Fitting a nanobody to an ACT domain

The site on this ACT domain-containing protein from an unclassified Devosia poses a mixed chemical problem. A helix presents greasy, polar and charged side chains, while neighbouring strands offer backbone groups for hydrogen bonding. A nanobody has to accommodate both with its binding loops, the CDRs.

Target: MPADVVVSNNLSEKFTVIEVSGLDRTGLLHSLTREISDLNLTIGSAHIGTYGEKAVDVFYVTDLTGQKIASKPRQRKIHAALLDVFNPKPVEERAKAVNS

Starting nanobody: QVQLQESGGGLVQAGGSLRLSCAASGRTFSINHMGWFRQAPGKEREFVATVNRRNGSTVYADFVKGRFTLSRDNAKNMVYLQMNSLKPEDTAVYYCGAIALERSGNTISHRIYWGQGTQVTVSS

Structure prediction before any mutation:
Amino acid sequence: MPADVVVSNNLSEKFTVIEVSGLDRTGLLHSLTREISDLNLTIGSAHIGTYGEKAVDVFYVTDLTGQKIASKPRQRKIHAALLDVFNPKPVEERAKAVNS
Amino acid sequence: QVQLQESGGGLVQAGGSLRLSCAASGRTFSINHMGWFRQAPGKEREFVATVNRRNGSTVYADFVKGRFTLSRDNAKNMVYLQMNSLKPEDTAVYYCGAIALERSGNTISHRIYWGQGTQVTVSS
């Protein structure tokens, strides 16, 4: 079941909309929200869904100043980082997360 | 659920320095970012600086230009804003802000908690 991340600025007047889907697992939502916070994003609202083994979550976000994410390089960074949540992570990265 | 208490504001001459402090209490484990915003009379509240509580990274507004330094003490749930080379245009009420993750049923959002504000006045 492939993971997918879609970042869109044309679905909301106030928010950048991030749709994530993939194979559900224990701790997935915690990992997604932690990554969103580490990307310096603020969640205005989100819908969390599970359909069988598939997680489908939609996040309505801004940056820390309340603005949509207009920068294409930043959108690409967000896309890559959230997609990585669905992949096994190196031991080094898990150690960093524990120390916060 | 989160309470913030600021201190350190006051009156200072241009070129001077002040150190603001903010203590968080309550459900502090949910706080993702802590930092400072400011509001001058007749203007909207604007971002100054935040620190990511988990990894210590900081973000500063462009107008800071290296004059302010944000630091933290996670053991005491404190953040500090060292303000140097102050200008009259830095005059504002400075608010500590805490950005916390909250869940209600199948919804998730960040909520911003605010302190009472501390007045900083920079005379020419």

All structures and outcomes here are computed, not measured. Numbering is sequential along each chain, with no antibody scheme. Each mutant is compared with the parent sequence, the best design so far.

Problem: Binder I108, in CDR3, rests against target L29, T33 and I48 and shares a backbone hydrogen bond with target A46. Predict the consequence of I108->L for engagement.

Solution: Probably stronger engagement. Leucine keeps the backbone bond and trades packing on target T33 for A46, so its shape may suit this greasy patch better. The mutant becomes the parent sequence.

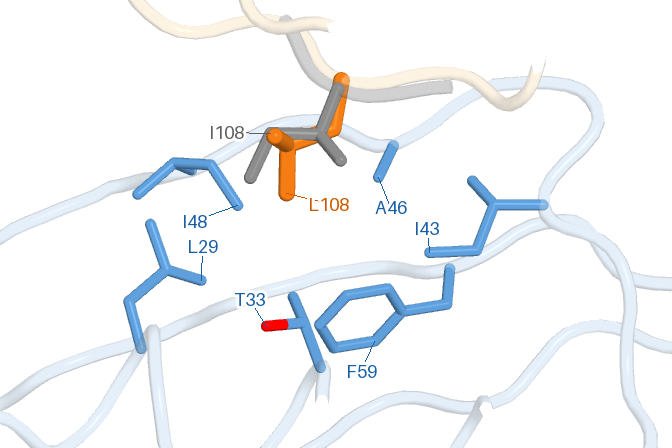
I108->L near target L29, A46 and I48, with the old side chain gray, the new one orange and the target blue. Dashes in these pictures mark polar contacts in a single prediction; some don't hold up in repeat predictions, and the text doesn't count them.

Problem: In CDR3, binder L101 touches target T33, and L108 fills the greasy patch. In the model, do L101->I and L108->G tighten or loosen the complex?

Solution: They loosen it greatly, leaving no reliable pose. Glycine removes a hydrophobic side chain and adds flexibility, a plausible cause, though neither edit is tested alone.

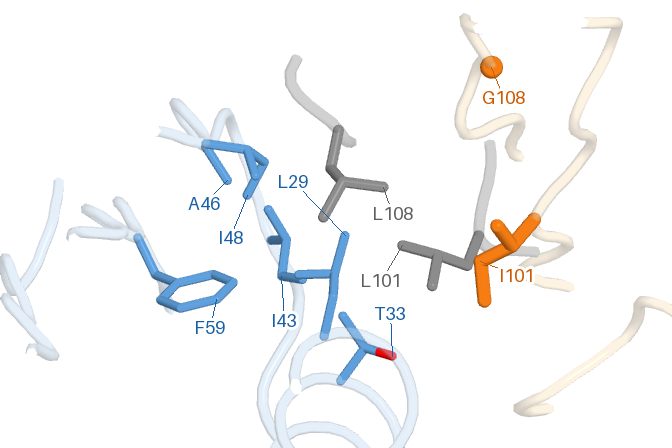
L108->G and L101->I, laid onto the parent's pose, near target L29, T33 and I48.

Problem: Binder N55, in CDR2, only grazes target D38. Does N55->R sacrifice binding strength?

Solution: No, predicted strength is preserved. Arginine lies against target D38 without forming a salt bridge, while binder N52 switches its hydrogen bond from target D38 to N40. The changes may cancel, and the parent stays.

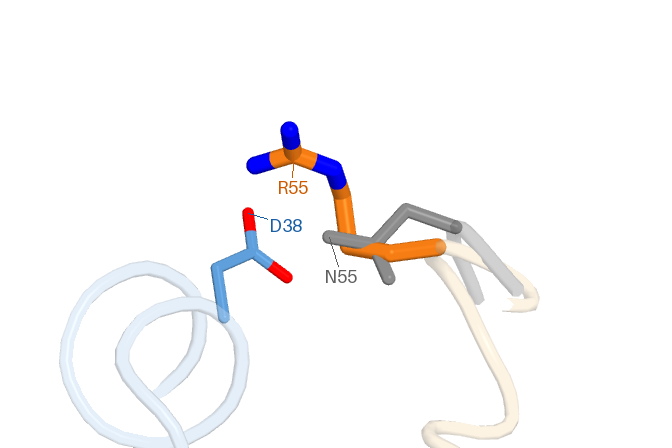
N55->R beside target D38.

Problem: Binder N32 (CDR1) touches target S37, and R54 (CDR2) salt-bridges target D38 while lying against R34. Binder L108 occupies its patch, and H110 (CDR3) packs against target T42 and I43, hydrogen-bonding to the I43 backbone. True or false: N32->D, R54->W, L108->I and H110->S together weaken binding.

Solution: True, predicted binding is weaker. The salt bridge disappears, along with packing on target A46 and T42. New CDR2 hydrogen bonds apparently cannot compensate, but no single edit can be blamed.

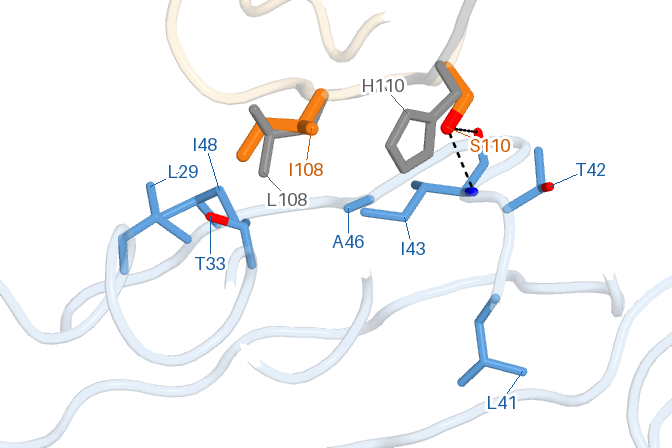
L108->I and H110->S near target L29, T42, I43 and I48.

Problem: Binder H33, in CDR1, contacts target S37 and L64 and hydrogen-bonds to N40 and the S37 backbone. Binder N55 skims target D38. Pick the word for binding after H33->F and N55->R: stronger or weaker?

Solution: Stronger, the model predicts. Phenylalanine gives up the hydrogen bonds but nestles among target S37, N40, L41, T42 and L64, while R55 meets target D38. Since N55->R alone was neutral, the ring's broader packing probably supplies the gain. Both edits join the parent sequence.

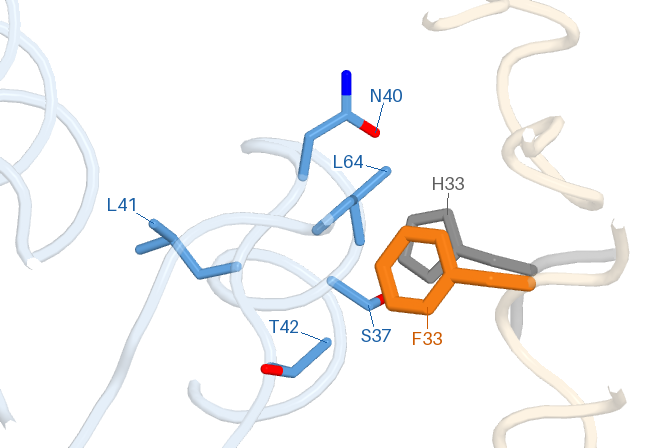
H33->F among target S37, N40, L41, T42 and L64.

Problem: Binder H110 lies along target T42 and I43. Tighter or looser binding after H110->T?

Solution: Much looser, by prediction. Threonine keeps the hydrogen bonds to target I43 but no longer packs against it, and binder F33 and I99 lose target T42. Histidine may help seat its neighbours.

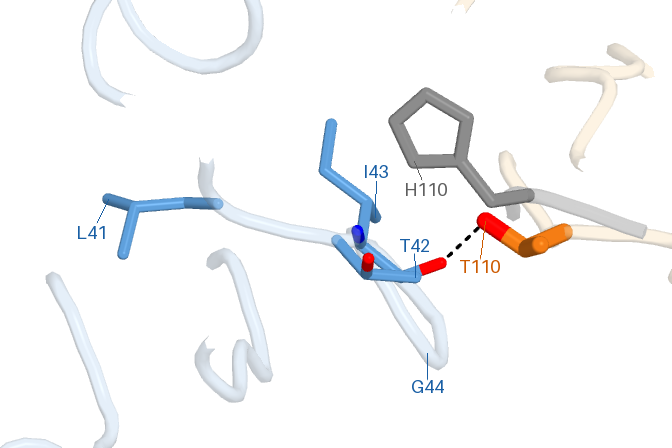
H110->T beside target T42 and I43.

Problem: Binder F33 sits in its five-residue cradle, and N52 hydrogen-bonds to target S37 and N40. Binder S57 (CDR2) brushes target N40, and T107 (CDR3) brushes target A46. Predict the consequence of F33->L, N52->Y, S57->T and T107->F.

Solution: Probably far weaker engagement, with no dependable pose. Losing the ring at 33 or crowding position 52 could be responsible, but the four edits cannot be separated.

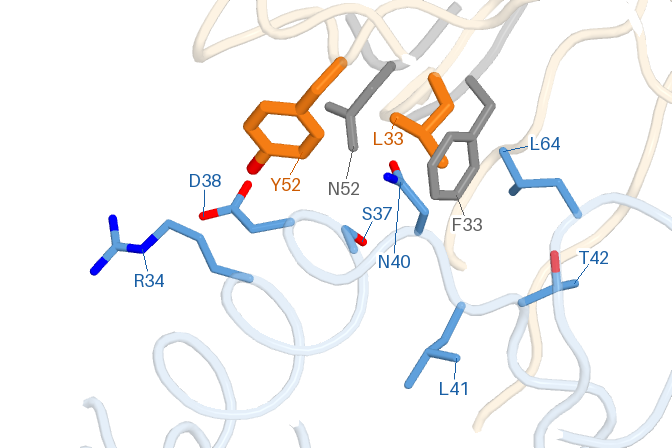
F33->L and N52->Y near target S37, D38, N40 and L64.

Problem: Binder H110 both packs and hydrogen-bonds at target I43. In the model, does H110->W tighten or loosen the complex?

Solution: It loosens it severely, and no convincing pose emerges. Tryptophan may be too large here, which with the threonine result suggests a close fit around histidine.

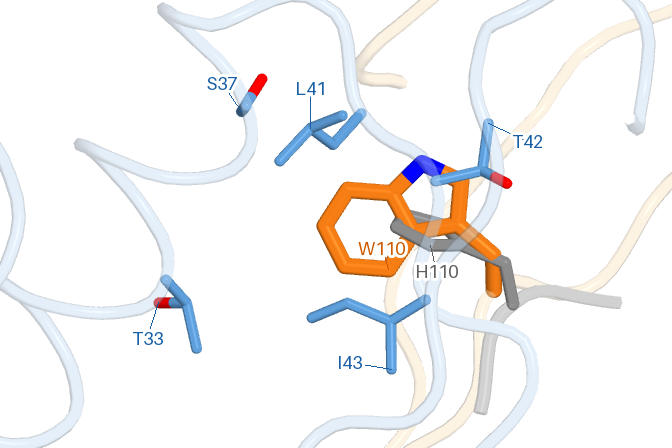
H110->W near target T33, S37, T42 and I43.

Problem: Binder L108 now leans on target L29 and I48, its backbone bonded to A46. Does L108->W sacrifice binding strength?

Solution: Yes, a great deal of predicted strength. Tryptophan keeps those contacts, but binder N106 loses its backbone bond to target I48, and binder F33 loses target L41. The bulky ring may push the binder out of place.

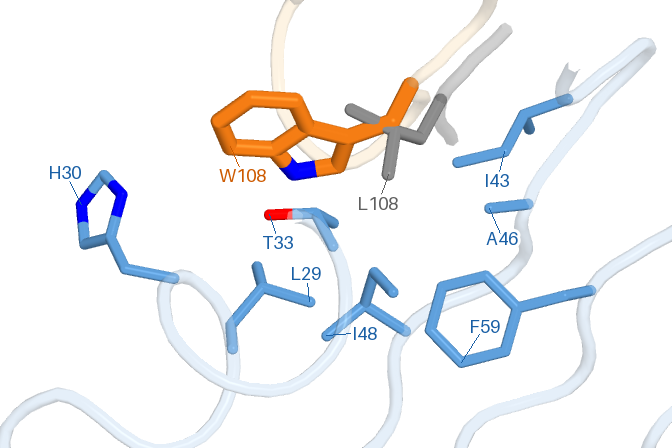
L108->W near target L29, H30, T33 and I48.

Problem: Binder N106, in CDR3, pairs its backbone with that of target I48. True or false: N106->R weakens binding.

Solution: False; predicted binding barely shifts. Arginine keeps the bond and adds contact with target H47. A backbone interaction plausibly leaves some freedom in the side chain. The parent stays.

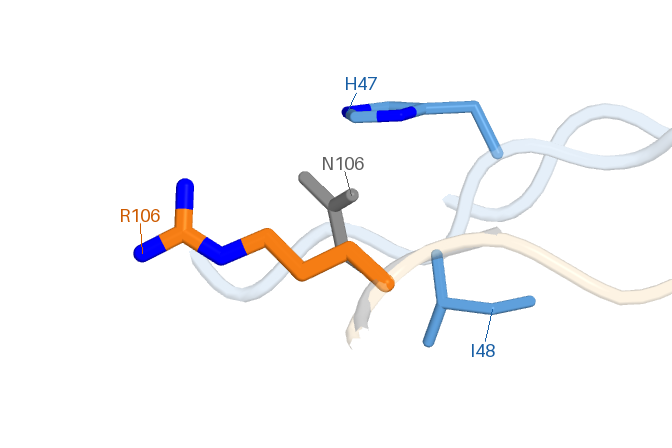
N106->R beside target H47 and I48.

Problem: Binder R55 rests on target D38, and L108 on target L29 and I48. Pick the word for binding after R55->N and L108->V: stronger or weaker?

Solution: Neither; the predictions are about equal, and the parent stays. Asparagine hydrogen-bonds to the target D38 backbone, and valine shifts to target T33. The backbone bonds to target A46 and I48 both drop out, so the contacts do not readily explain the tie.

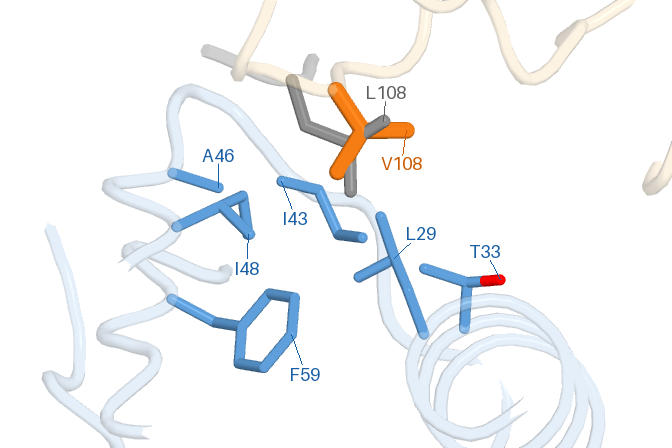
L108->V near target L29, T33 and I48.

Problem: Binder R54 salt-bridges target D38, and L108 sits against target L29 and I48. Tighter or looser binding after R54->N and L108->Y?

Solution: Far looser in the model. The salt bridge becomes a hydrogen bond, and although tyrosine adds target T33, binder F33 loses target L41 and T42. Crowding at 108 would echo the tryptophan mutant, but the lost charge could also matter.

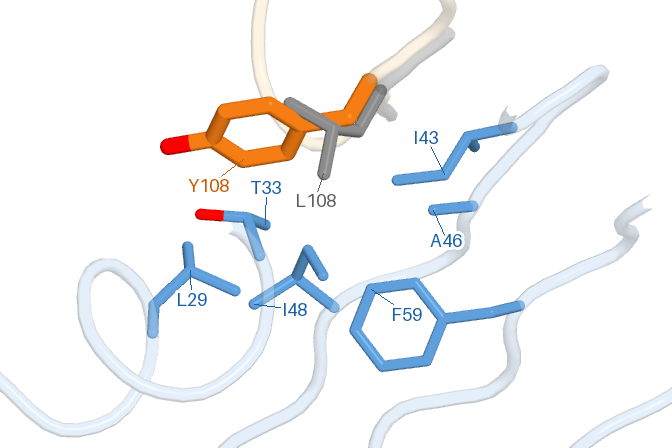
L108->Y near target L29, T33, A46 and I48.

Problem: Binder R54 contacts target R34 and D38, and H110 contacts target T42 and I43. Predict the consequence of R54->F and H110->S.

Solution: Probably weaker engagement. Phenylalanine cannot pair with target D38, and serine keeps the hydrogen bonds but loses the packing. Binder R55 gains salt bridges to target E35 and D38, perhaps one reason this small residue at 110 fares less badly than threonine did.

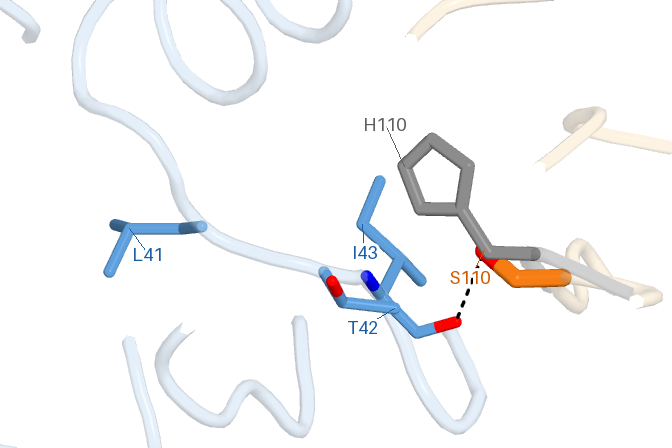
H110->S beside target L41, T42 and I43.

Problem: Binder N32 sits against target S37. In the model, does N32->K tighten or loosen the complex?

Solution: It loosens it. Lysine hardly meets target S37, and binder F33 loses target L41 and T42. The long, charged side chain may unsettle the ring next door.

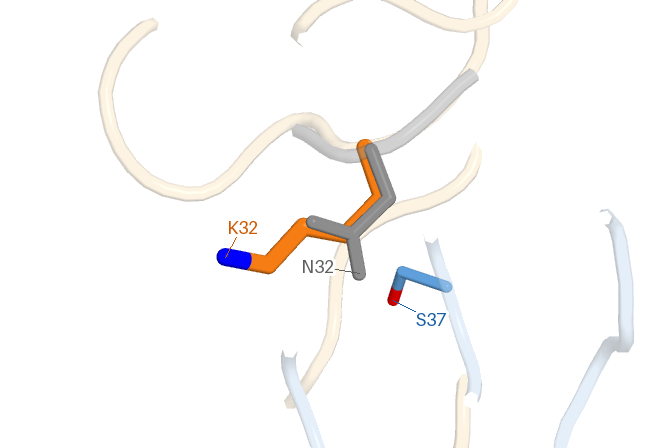
N32->K beside target S37.

Problem: Binder F33 spans target S37, N40, L41, T42 and L64, and N106 bonds to the target I48 backbone. Do F33->S and N106->E sacrifice binding strength?

Solution: Yes, the predicted loss is large. Serine only grazes target N40, and glutamate loses the backbone bond, just brushing target A46. The emptied cradle is a likely cause, though glutamate may contribute.

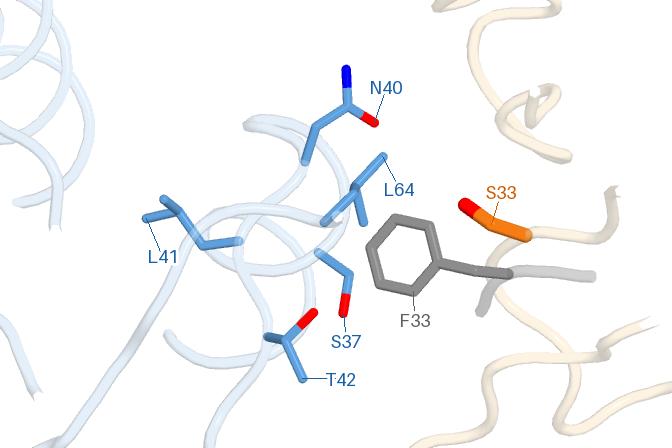
F33->S near target S37, N40, L41, T42 and L64.

Problem: Binder T107 skims target A46, and S109 (CDR3) skims target I43, G44 and S45. Binder T58 (CDR2) and I112 (CDR3) make no lasting contact. True or false: T58->I, T107->Y, S109->K and I112->T together weaken binding.

Solution: False, predicted binding strengthens. Tyrosine packs against target H47, while lysine stays peripheral and the other two remain out of contact. The new ring contact is an appealing explanation, but it is not isolated. All four edits enter the parent sequence.

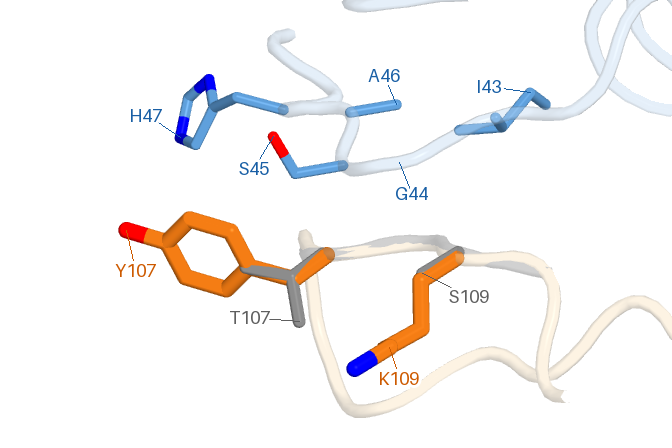
S109->K and T107->Y along target I43, G44, S45, A46 and H47.

Problem: Binder N32 touches target S37, and F33 fills its cradle. Pick the word for binding after N32->T and F33->L: stronger or weaker?

Solution: Much weaker, as modelled. Threonine only brushes target S37, and leucine only S37 and L64. Binder framework residue F47 also loses target T65. Leucine may be a poor substitute for a flat ring, though the edit at 32 could share the blame.

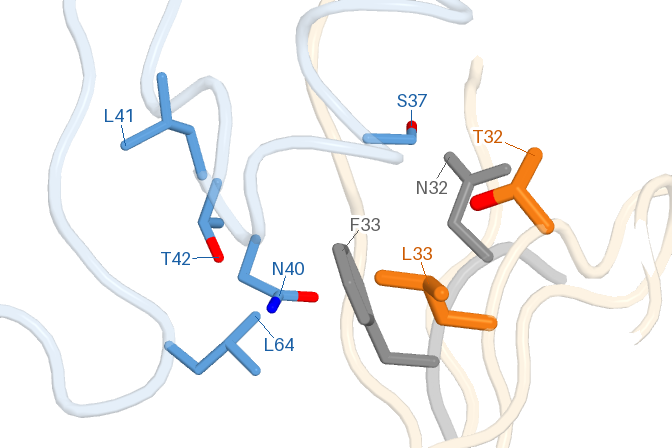
F33->L and N32->T near target S37, N40, T42 and L64.

The best design carries H33->F, N55->R, T58->I, T107->Y, I108->L, S109->K and I112->T. It is predicted to bind far better than the start, with a confidently modelled interface.

Final nanobody: QVQLQESGGGLVQAGGSLRLSCAASGRTFSINFMGWFRQAPGKEREFVATVNRRRGSIVYADFVKGRFTLSRDNAKNMVYLQMNSLKPEDTAVYYCGAIALERSGNYLKHRTYWGQGTQVTVSS

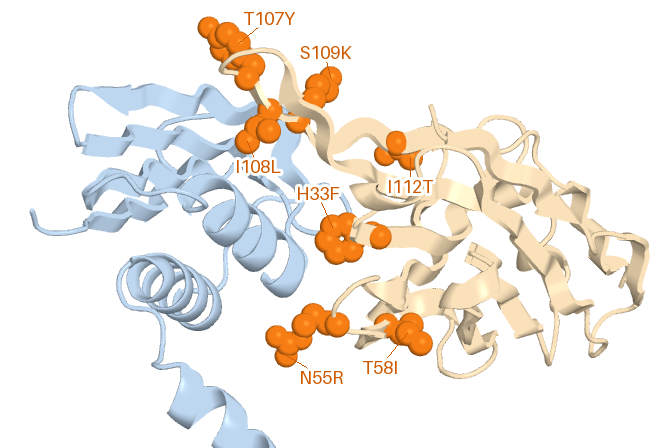
The final complex, with the target pale blue, the binder pale orange and changed side chains as orange spheres.

For this target, the predictions favor three binder anchors: phenylalanine at 33 among target S37, N40, L41, T42 and L64, a medium aliphatic residue at 108, preferably leucine, against target L29 and I48, and histidine at 110 along target T42 and I43. Around them, the best design keeps CDR3 backbone bonds to target I43, A46 and I48, asparagine at binder 32 and 52, and arginine at 54 paired with target D38. Tyrosine at binder 107 may help at target H47, while 55 and 106 accept asparagine or arginine.

The predictions argue against large aromatics at 108, replacing H110, and lysine at 32. On less direct evidence, from combined edits, they also discourage glycine at 108, serine or leucine at 33, and removing the charge at 54.